# A nanobody against a bacterial DUF3842 family protein

The target is a DUF3842 family protein from bacteria.

Target sequence: MNSKRIVLVLDGQGGGMGTQLIKMLAPVLPADCDLLAVGTNVLATNAMLKAGARRGATGENAVVYNASRADLILGPIGMILANGIMGEVSPRMASAVSGSEAEKILVPSSHCGVQIAGTQDCRLEEYLQSAVTLALRALES

Starting nanobody: QVQLQESGGGLVQAGGSLRLSCAVSGIAVSEANFYWYRQAPGKQRELVAIILDDGRIYYADSAKGRFTISRDNTKNTVYLQMDNLKPEDTAVYYCNALAERSLYWGQGTQVTVSS

Folding the sequences together gives this model.
């Protein structure tokens, strides 16, 4: 009945990054968007729900299922790395996220062992504000 | 060097209006994204409004219908027009810019809304 675009926020550990993304994004998200949160664990999911996500789910199958349905995916870059986020991201989860047709807006972190050529290291706050801006632009195209 | 300076805050009665200004130097307002944040005592800073370099505008739910963000390229200034102010709008308001992957903040301007 209601055809809404799905904005999916993924996170692990305590959900700290996902929580900040949702707090910034939820108040400004277009009305035709559904803001979903999926954690690798229940602490991350609950933190993101408390931050303002409309619905949430937890675990590998939830990541796989919701990544295939999303129009836009936000989260730490570790979500596309096999065994990322201290092993919380299974190879199956990483494959599902990276292989999704959704646009991916991913926040780098120094603990992932990934450097992106042509970029500068930024403070977390800078990455998060850029990610929210990129998300809003993606939703207008 | 990019610098932001807010002005226009003050004390106003509930139902009143204020216009905040963010004077920008070091970059043209058309070349960066600008954000208004506010922080009430004891609370976390929250996003209020956004104007992107291409002119697209977004508002937080708390601001919709009452606040208007705009910019003037000739004066190189970003504005936040705040109407129908309520005591819960009392906060320090910050202008913020994202340019070339760096964040720049103004010093903040106090808005106090009395009942």
């Amino acid at each position: 009945m209601n055809s809404k675009r799905i904005v999916l926020v993924l996170d692990g550990q305590g959900g700290g990054m996902g929580t900040q993304l949702i707090k910034m994004l939820a108040p400004v998200l277009p009305a035709d968007c559904d803001l979903l949160a999926v954690g690798t664990n229940v602490l991350a999911t609950n933190a993101m729900l408390k931050a303002g996500a409309r619905r949430g789910a937890t675990g590998e199958n939830a990541v796989v299922y919701n990544a295939s349905r999303a129009d836009l995916i936000l989260g730490p870059i570790g979500m596309i790395l096999a065994n990322g986020i201290m092993g919380e991201v299974s190879p199956r989860m990483a494959s599902a996220v990276s292989g999704s047709e959704a646009e991916k807006i991913l926040v780098p972190s120094s603990h992932c062992g990934v450097q992106i050529a042509g970029t500068q290291d930024c403070r977390l706050e800078e990455y998060l504000q850029s990610a929210v801006t990129l998300a809003l632009r993606a939703l207008e195209s | 060097q990019v610098q932001l300076q807010e002005s226009g805050g003050g004390l106003v009665q509930a139902g009143g209006s204020l216009r905040l200004s963010c004077a920008v130097s070091g970059i043209a307002v058309s070349e960066a994204n600008f954000y208004w944040y506010r922080q009430a005592p004891g609370k976390q800073r929250e996003l209020v409004a956004i104007i992107l370099d291409d002119g697209r505008i977004y508002y937080a739910d708390s601001a919709k219908g009452r606040f208007t963000i705009s910019r003037d390229n000739t004066k190189n200034t970003v504005y936040l027009q705040m109407d129908n102010l309520k005591p819960e709008d009392t906060a320090v308001y910050y202008c913020n810019a994202l340019a070339e992957r760096s964040l720049y903040w103004g010093q903040g301007t106090q808005v106090t809304v009395s009942s």

Every structure and every change in binding described here is a computed prediction, not a measurement.

## The CDR loops and the target's C-terminal helix

The first variant is R56H+R101L, with residues numbered sequentially along each chain. In the binder's CDR2, R56 lies against target R137 and E140, putting two positive charges close together. In CDR3, R101 rests on target C122.

When you put both substitutions into the binder, predicted affinity rises, and this variant becomes the baseline, the design on which later substitutions are made and judged. H56 still touches E140 but no longer R137, and L101 stays on C122. Relief of charge repulsion may help, as may a nonpolar neighbor for the cysteine, but neither substitution can be credited alone.

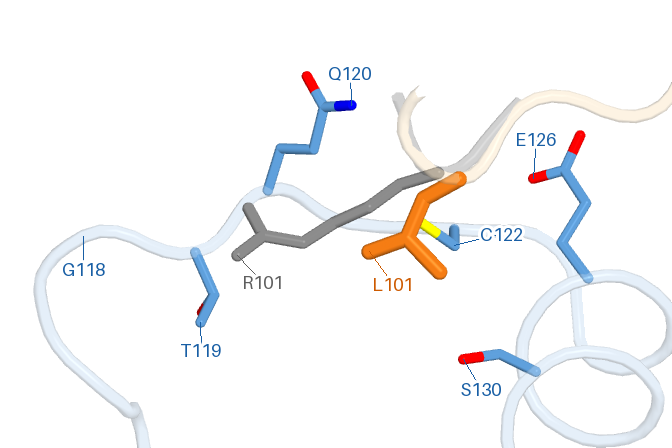
R101L near target Q120, C122 and E126, with the old side chain in gray, the new one in orange and target residues in blue. The close-ups each come from a single predicted structure, whose polar contacts are dashed; some don't hold up in repeat predictions, and the text doesn't count them.

Y35K changes a CDR1 tyrosine that lies against target Q129 and hydrogen-bonds to T133, one helical turn away. The model says this greatly weakens the interface, so the baseline stands. No reliable binding pose emerges, leaving no new contacts to inspect. A flexible, charged lysine is plausibly a poor replacement for a ring that spans two neutral residues.

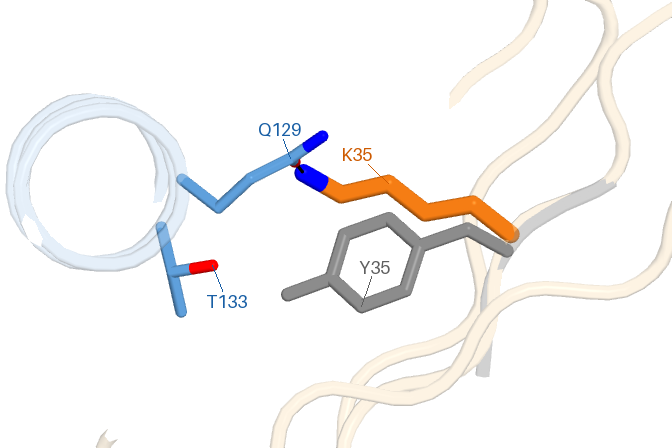
Y35K beside target Q129 and T133.

L103S alters a CDR3 leucine that nestles against target E125, E126 and Q129. The substitution weakens predicted binding and is not kept.

Serine touches E126, makes a backbone hydrogen bond to it and also hydrogen-bonds to Q129, but gives up the packing against E125 and Q129. Binder L98 gains contact with Q129 while binder Y35 loses it. Glutamate and glutamine have hydrocarbon stems beneath their polar tips, and covering those stems is probably worth more than the added hydrogen bonds.

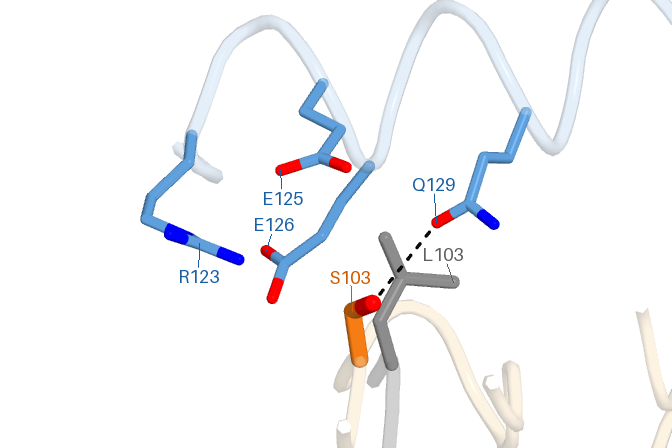
L103S among target E125, E126 and Q129.

Y35H puts a smaller ring in place of the tyrosine that contacts target Q129 and T133. Predicted target engagement is greatly reduced relative to the baseline, and tyrosine stays. The variant cannot be placed on the target with confidence. Aromatic character alone seems insufficient, perhaps because histidine has neither the breadth of tyrosine nor the reach of its hydroxyl.

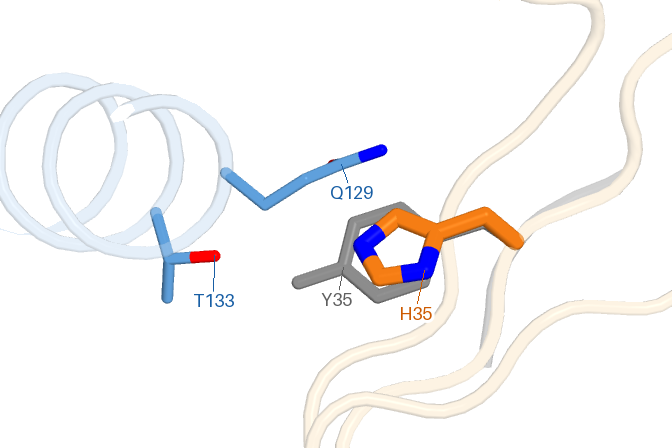
Y35H beside target Q129 and T133.

Y58F removes a hydroxyl from CDR2. The tyrosine lies on target L136 and E140, and hydrogen-bonds both to E140 and to the backbone of L136. The predicted effect on binding is favorable, and Y58F joins the baseline.

Phenylalanine keeps both packing contacts without either hydrogen bond. Elsewhere, binder R45 gains a salt bridge with target E125, and binder L52 loses contact with target T133. A hydroxyl must shed water to enter an interface, and its bonds here may not have repaid that cost. The distant salt bridge could also contribute.

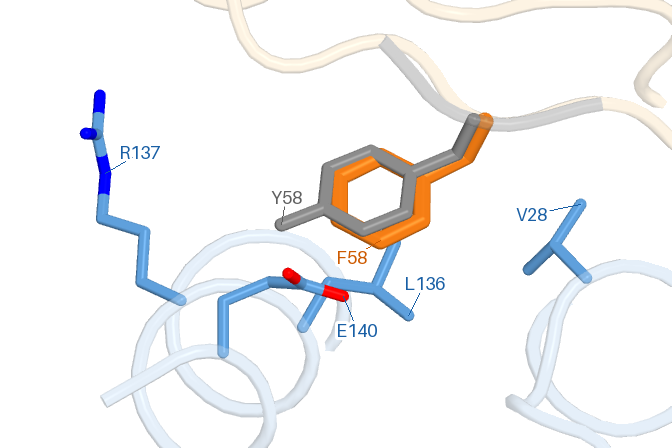
Y58F with target V28, L136, R137 and E140.

L103S now comes up on the baseline containing F58, where the leucine still covers target E125, E126 and Q129. When you put serine into this binder, predicted affinity falls sharply, and leucine is retained.

Serine again touches E126 and hydrogen-bonds to E126 and Q129. Binder L52 picks up target T133 and binder L98 picks up Q129, but binder Y37 no longer packs against Q129. Lost coverage of the helix remains the likely cause, although the contacts do not clearly explain the larger penalty.

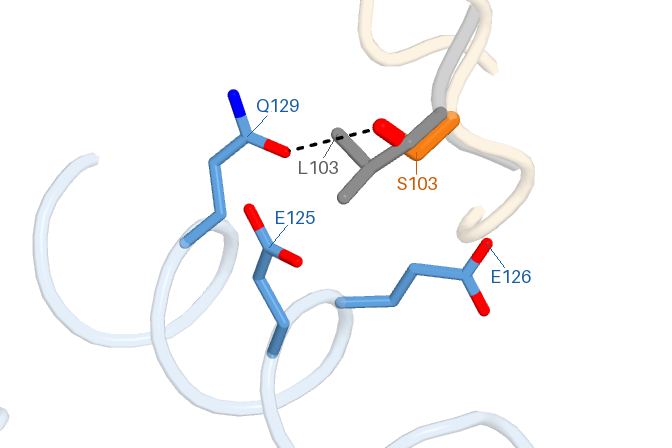
L103S with target E125, E126 and Q129.

## Around target R137, E126 and the neighboring loop

L52R replaces a CDR2 leucine that leans on target R137. The model says the interface becomes far weaker, and the substitution is dropped. There is no trustworthy pose to examine, but a reasonable inference is that arginine spoils a nonpolar contact with the stem of R137 while bringing a like charge toward its tip.

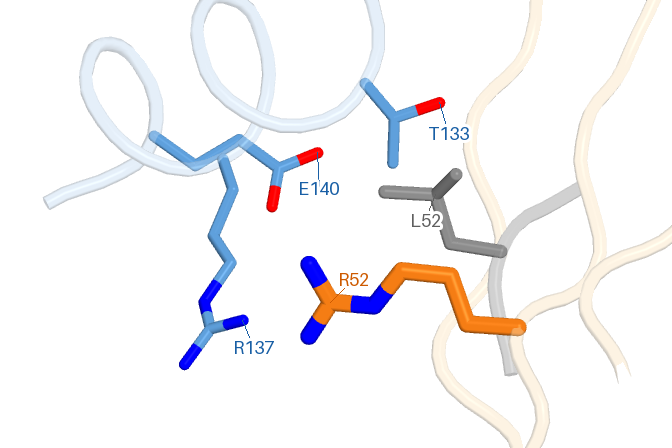
L52R near target T133, R137 and E140.

S102R lengthens a CDR3 residue that only grazes target E126. It improves predicted binding and is carried into the baseline.

Arginine forms a salt bridge with E126 and reaches the adjacent target loop, hydrogen-bonding to Q120 and to the backbone of D121. Its length and its charged tip, which can donate several hydrogen bonds at once, appear to bring in partners that serine cannot reach.

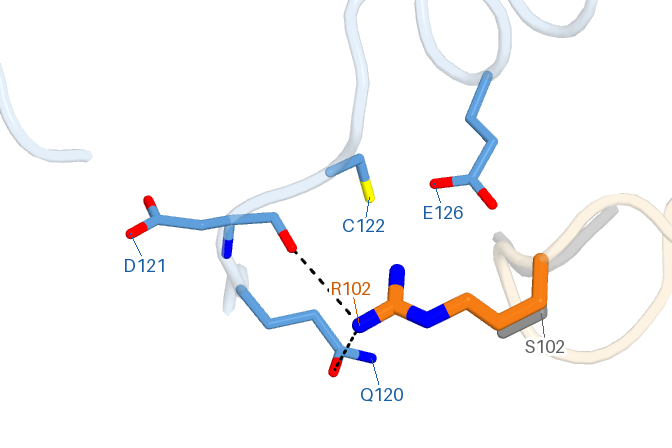
S102R with target Q120, D121, C122 and E126.

R102M exchanges that arginine, with its links to target Q120, D121 and E126, for a long, uncharged side chain. The computed effect on binding is detrimental, so arginine remains. Methionine makes only a glancing contact with E126, much as serine did. This suggests that length is useful here only when it delivers a charged, hydrogen-bonding group.

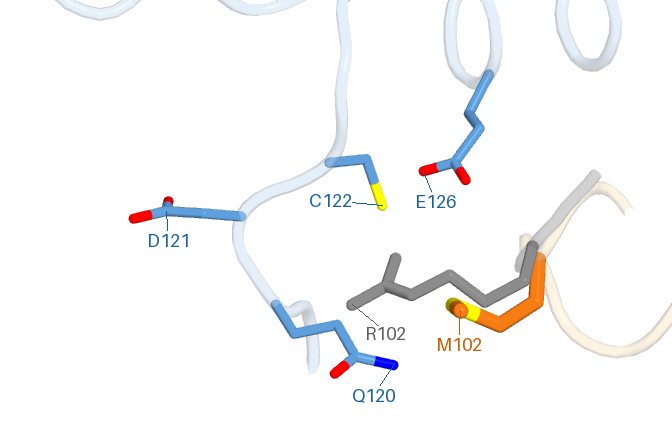
R102M with target Q120, D121, C122 and E126.

L103K places a positive charge one position along, where leucine lies on target E125, E126 and Q129 and makes a backbone hydrogen bond to E126. When you put L103K into the binder, predicted affinity drops steeply, and the baseline is unchanged.

The model finds no dependable pose. Two nearby glutamates might seem to invite a lysine, but this result and the serine variants suggest that the position needs nonpolar bulk against their stems. It matters which part of a target residue a side chain faces.

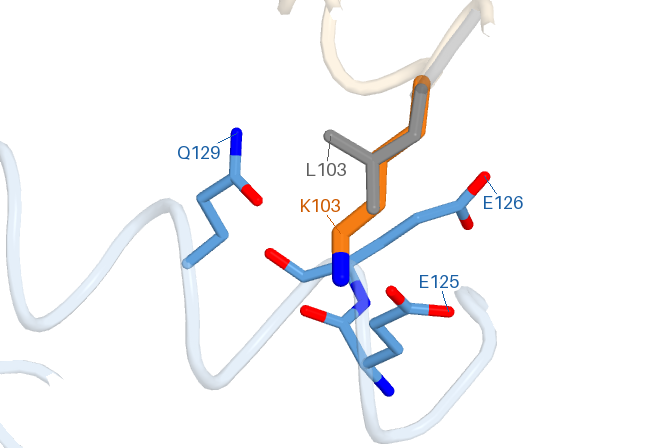
L103K near target E125, E126 and Q129, with the variant laid onto the earlier design's pose.

D54F replaces a CDR2 aspartate that forms a salt bridge with target R137. The model says this severely weakens the interface, and aspartate is kept.

Phenylalanine does lie against R137, but the salt bridge is gone and binder L52 loses its own contact with that arginine. The hydrogen bond from binder Q44 to target K23 also disappears. Aromatic rings can pair well with arginine, yet here the ring seems a poor trade for a complementary charge and the existing leucine contact.

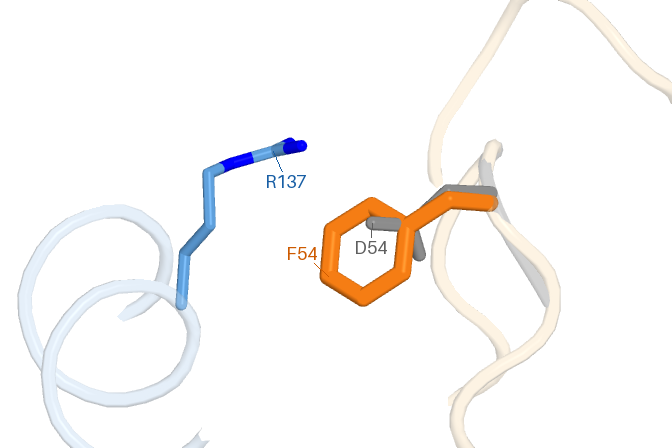
D54F beside target R137.

## The helix face from target E125 to R137

N96T+L103N changes two CDR3 residues. N96 hydrogen-bonds to target Q129, while L103 covers target E125, E126 and Q129 and bonds to E126 through the backbone. The pair greatly weakens predicted binding and is not carried forward.

T96 scarcely reaches Q129. N103 keeps the backbone bond, touches E126 and Q129 and adds a hydrogen bond to Q129, but loses E125. Binder Y37 stops packing against Q129, and binder Q44 gains packing against target K23. The loss fits the other polar replacements of L103, although N96T may share responsibility.

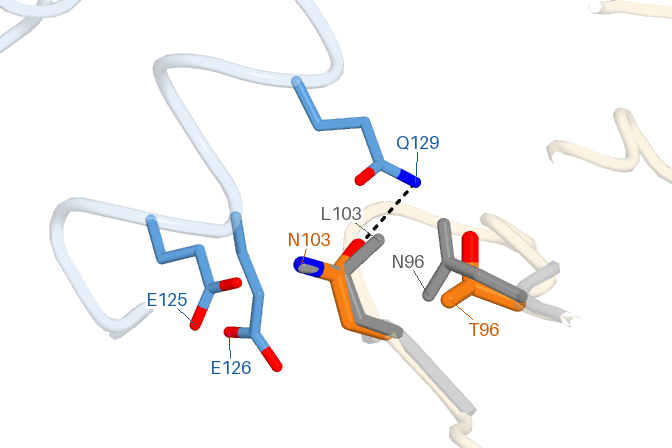
N96T+L103N with target E125, E126 and Q129.

Y35N puts a short amide where tyrosine rests on target Q129 and bonds to T133. Modelled engagement is far below that of the baseline, which keeps its tyrosine.

Asparagine hydrogen-bonds to Q129 but supplies neither the ring's packing nor the bond to T133. Binder L98 gains contact with Q129, while binder R45 loses its salt bridge to target E125. As with lysine and histidine, the likely problem is that the replacement cannot do both of tyrosine's jobs.

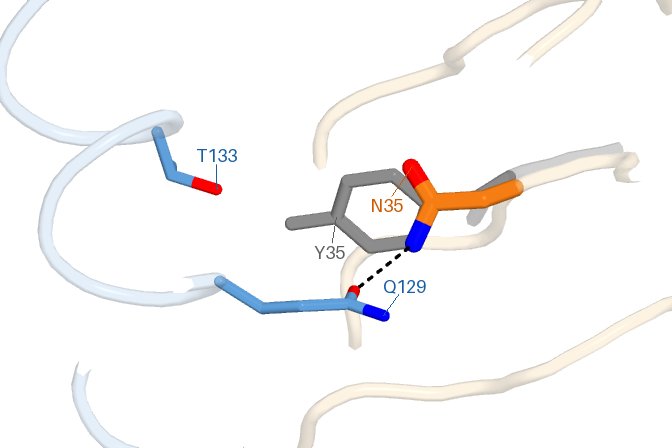
Y35N beside target Q129 and T133.

L52Q swaps the leucine lying against target R137 for a neutral, polar residue. The predicted effect on binding is strongly detrimental, and leucine stays.

Glutamine touches target T133 and hydrogen-bonds to its backbone and to R137, while binder N33 loses its own bond to R137. The new bonds may thus come at a neighbor's expense. Since glutamine and arginine both fare badly, loss of leucine's nonpolar contact is a more consistent explanation than charge repulsion alone.

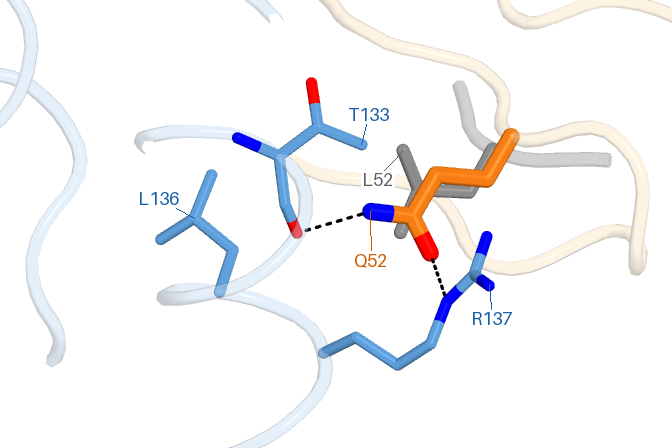
L52Q with target T133, L136 and R137.

Y35T+R102N shortens both the tyrosine spanning target Q129 and T133 and the arginine reaching target Q120, D121 and E126. When you put this pair into the binder, expected affinity falls a long way, and neither substitution is kept.

T35 hydrogen-bonds to Q129 but misses T133, and N102 merely brushes E126. Binder L98 gains contact with Q129. Both substitutions remove interactions that earlier single changes suggest are valuable, though their shares of this loss cannot be separated.

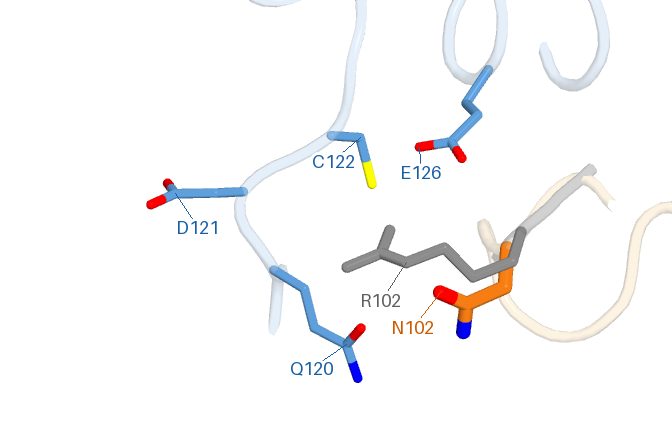
R102N with target Q120, D121, C122 and E126.

N33S trims a CDR1 asparagine that hydrogen-bonds to target R137. The model says it weakens the interface, so the baseline holds.

Serine makes only marginal contact with target T133 and R137, and is probably too short to maintain the bond. Binder F58 gains contact with target V28, but binder Y37 loses its packing against target Q129 and binder Q44 its bond to target K23, so the cost may not be entirely local.

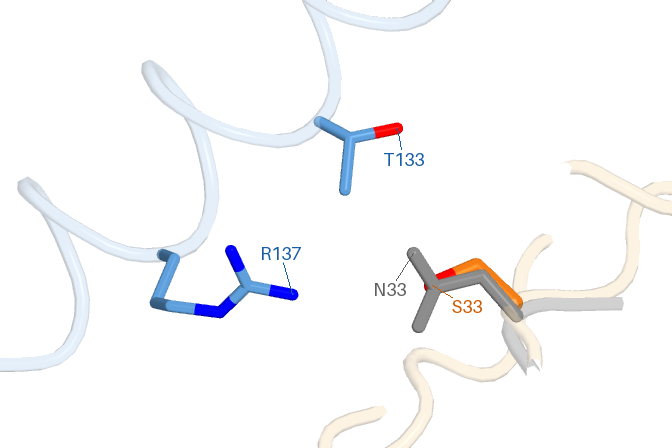
N33S near target T133 and R137.

N33A+L103S replaces both the asparagine bonded to target R137 and the leucine covering target E125, E126 and Q129. Together they weaken predicted binding by a wide margin, and the variant is set aside.

A33 hardly touches target T133 and makes no bond to R137. S103 keeps the backbone bond and contact with E126 and hydrogen-bonds to Q129. Binder L52, F58 and L98 gain contacts with target L136, V28 and Q129, respectively, but binder Y37 lets go of Q129 entirely and binder Q44 loses target K23. L103S is unfavorable by itself, so the contribution of N33A is uncertain.

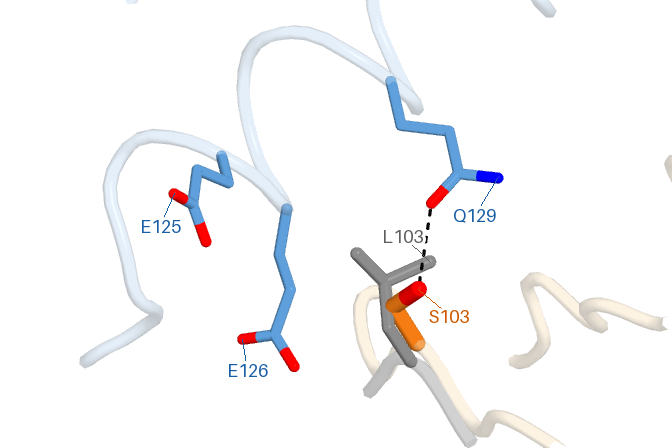
L103S with target E125, E126 and Q129.

## The whole interface

The best design overall carries R56H+Y58F+R101L+S102R. It is predicted to bind far better than the starting nanobody, and its interface is modelled with confidence.

Final nanobody: QVQLQESGGGLVQAGGSLRLSCAVSGIAVSEANFYWYRQAPGKQRELVAIILDDGHIFYADSAKGRFTISRDNTKNTVYLQMDNLKPEDTAVYYCNALAELRLYWGQGTQVTVSS

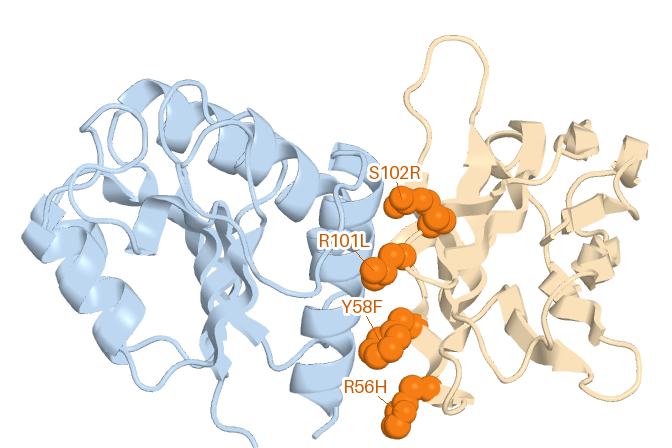
The final complex, with the target in pale blue, the binder in pale orange and side chains that differ from the start as orange spheres.

The predictions favor a binder that covers the target helix from E125 to E140. Around target Q129, they favor tyrosine at binder position 35, to pack and also reach target T133, and leucine at position 103, to cover the stems of polar side chains. Binder Y37 and N96 add hydrogen bonds to Q129. Target R137 is best served by a mixture from the binder: nonpolar L52, acidic D54 and the amide of N33.

At one end of this surface, the predictions favor arginine at binder position 102, reaching target E126 and the Q120 and D121 loop. At the other, they prefer phenylalanine to tyrosine at position 58, against target L136 and E140. Binder H56 and L101 are supported only as a pair.

The changes to avoid, by these predictions, are smaller or charged replacements for binder Y35, polar or charged residues in place of L52 or L103, a shorter side chain at N33, and loss of the charge at D54 or R102. Although this target surface is rich in polar residues, trading established packing for new hydrogen bonds repeatedly lowers predicted affinity.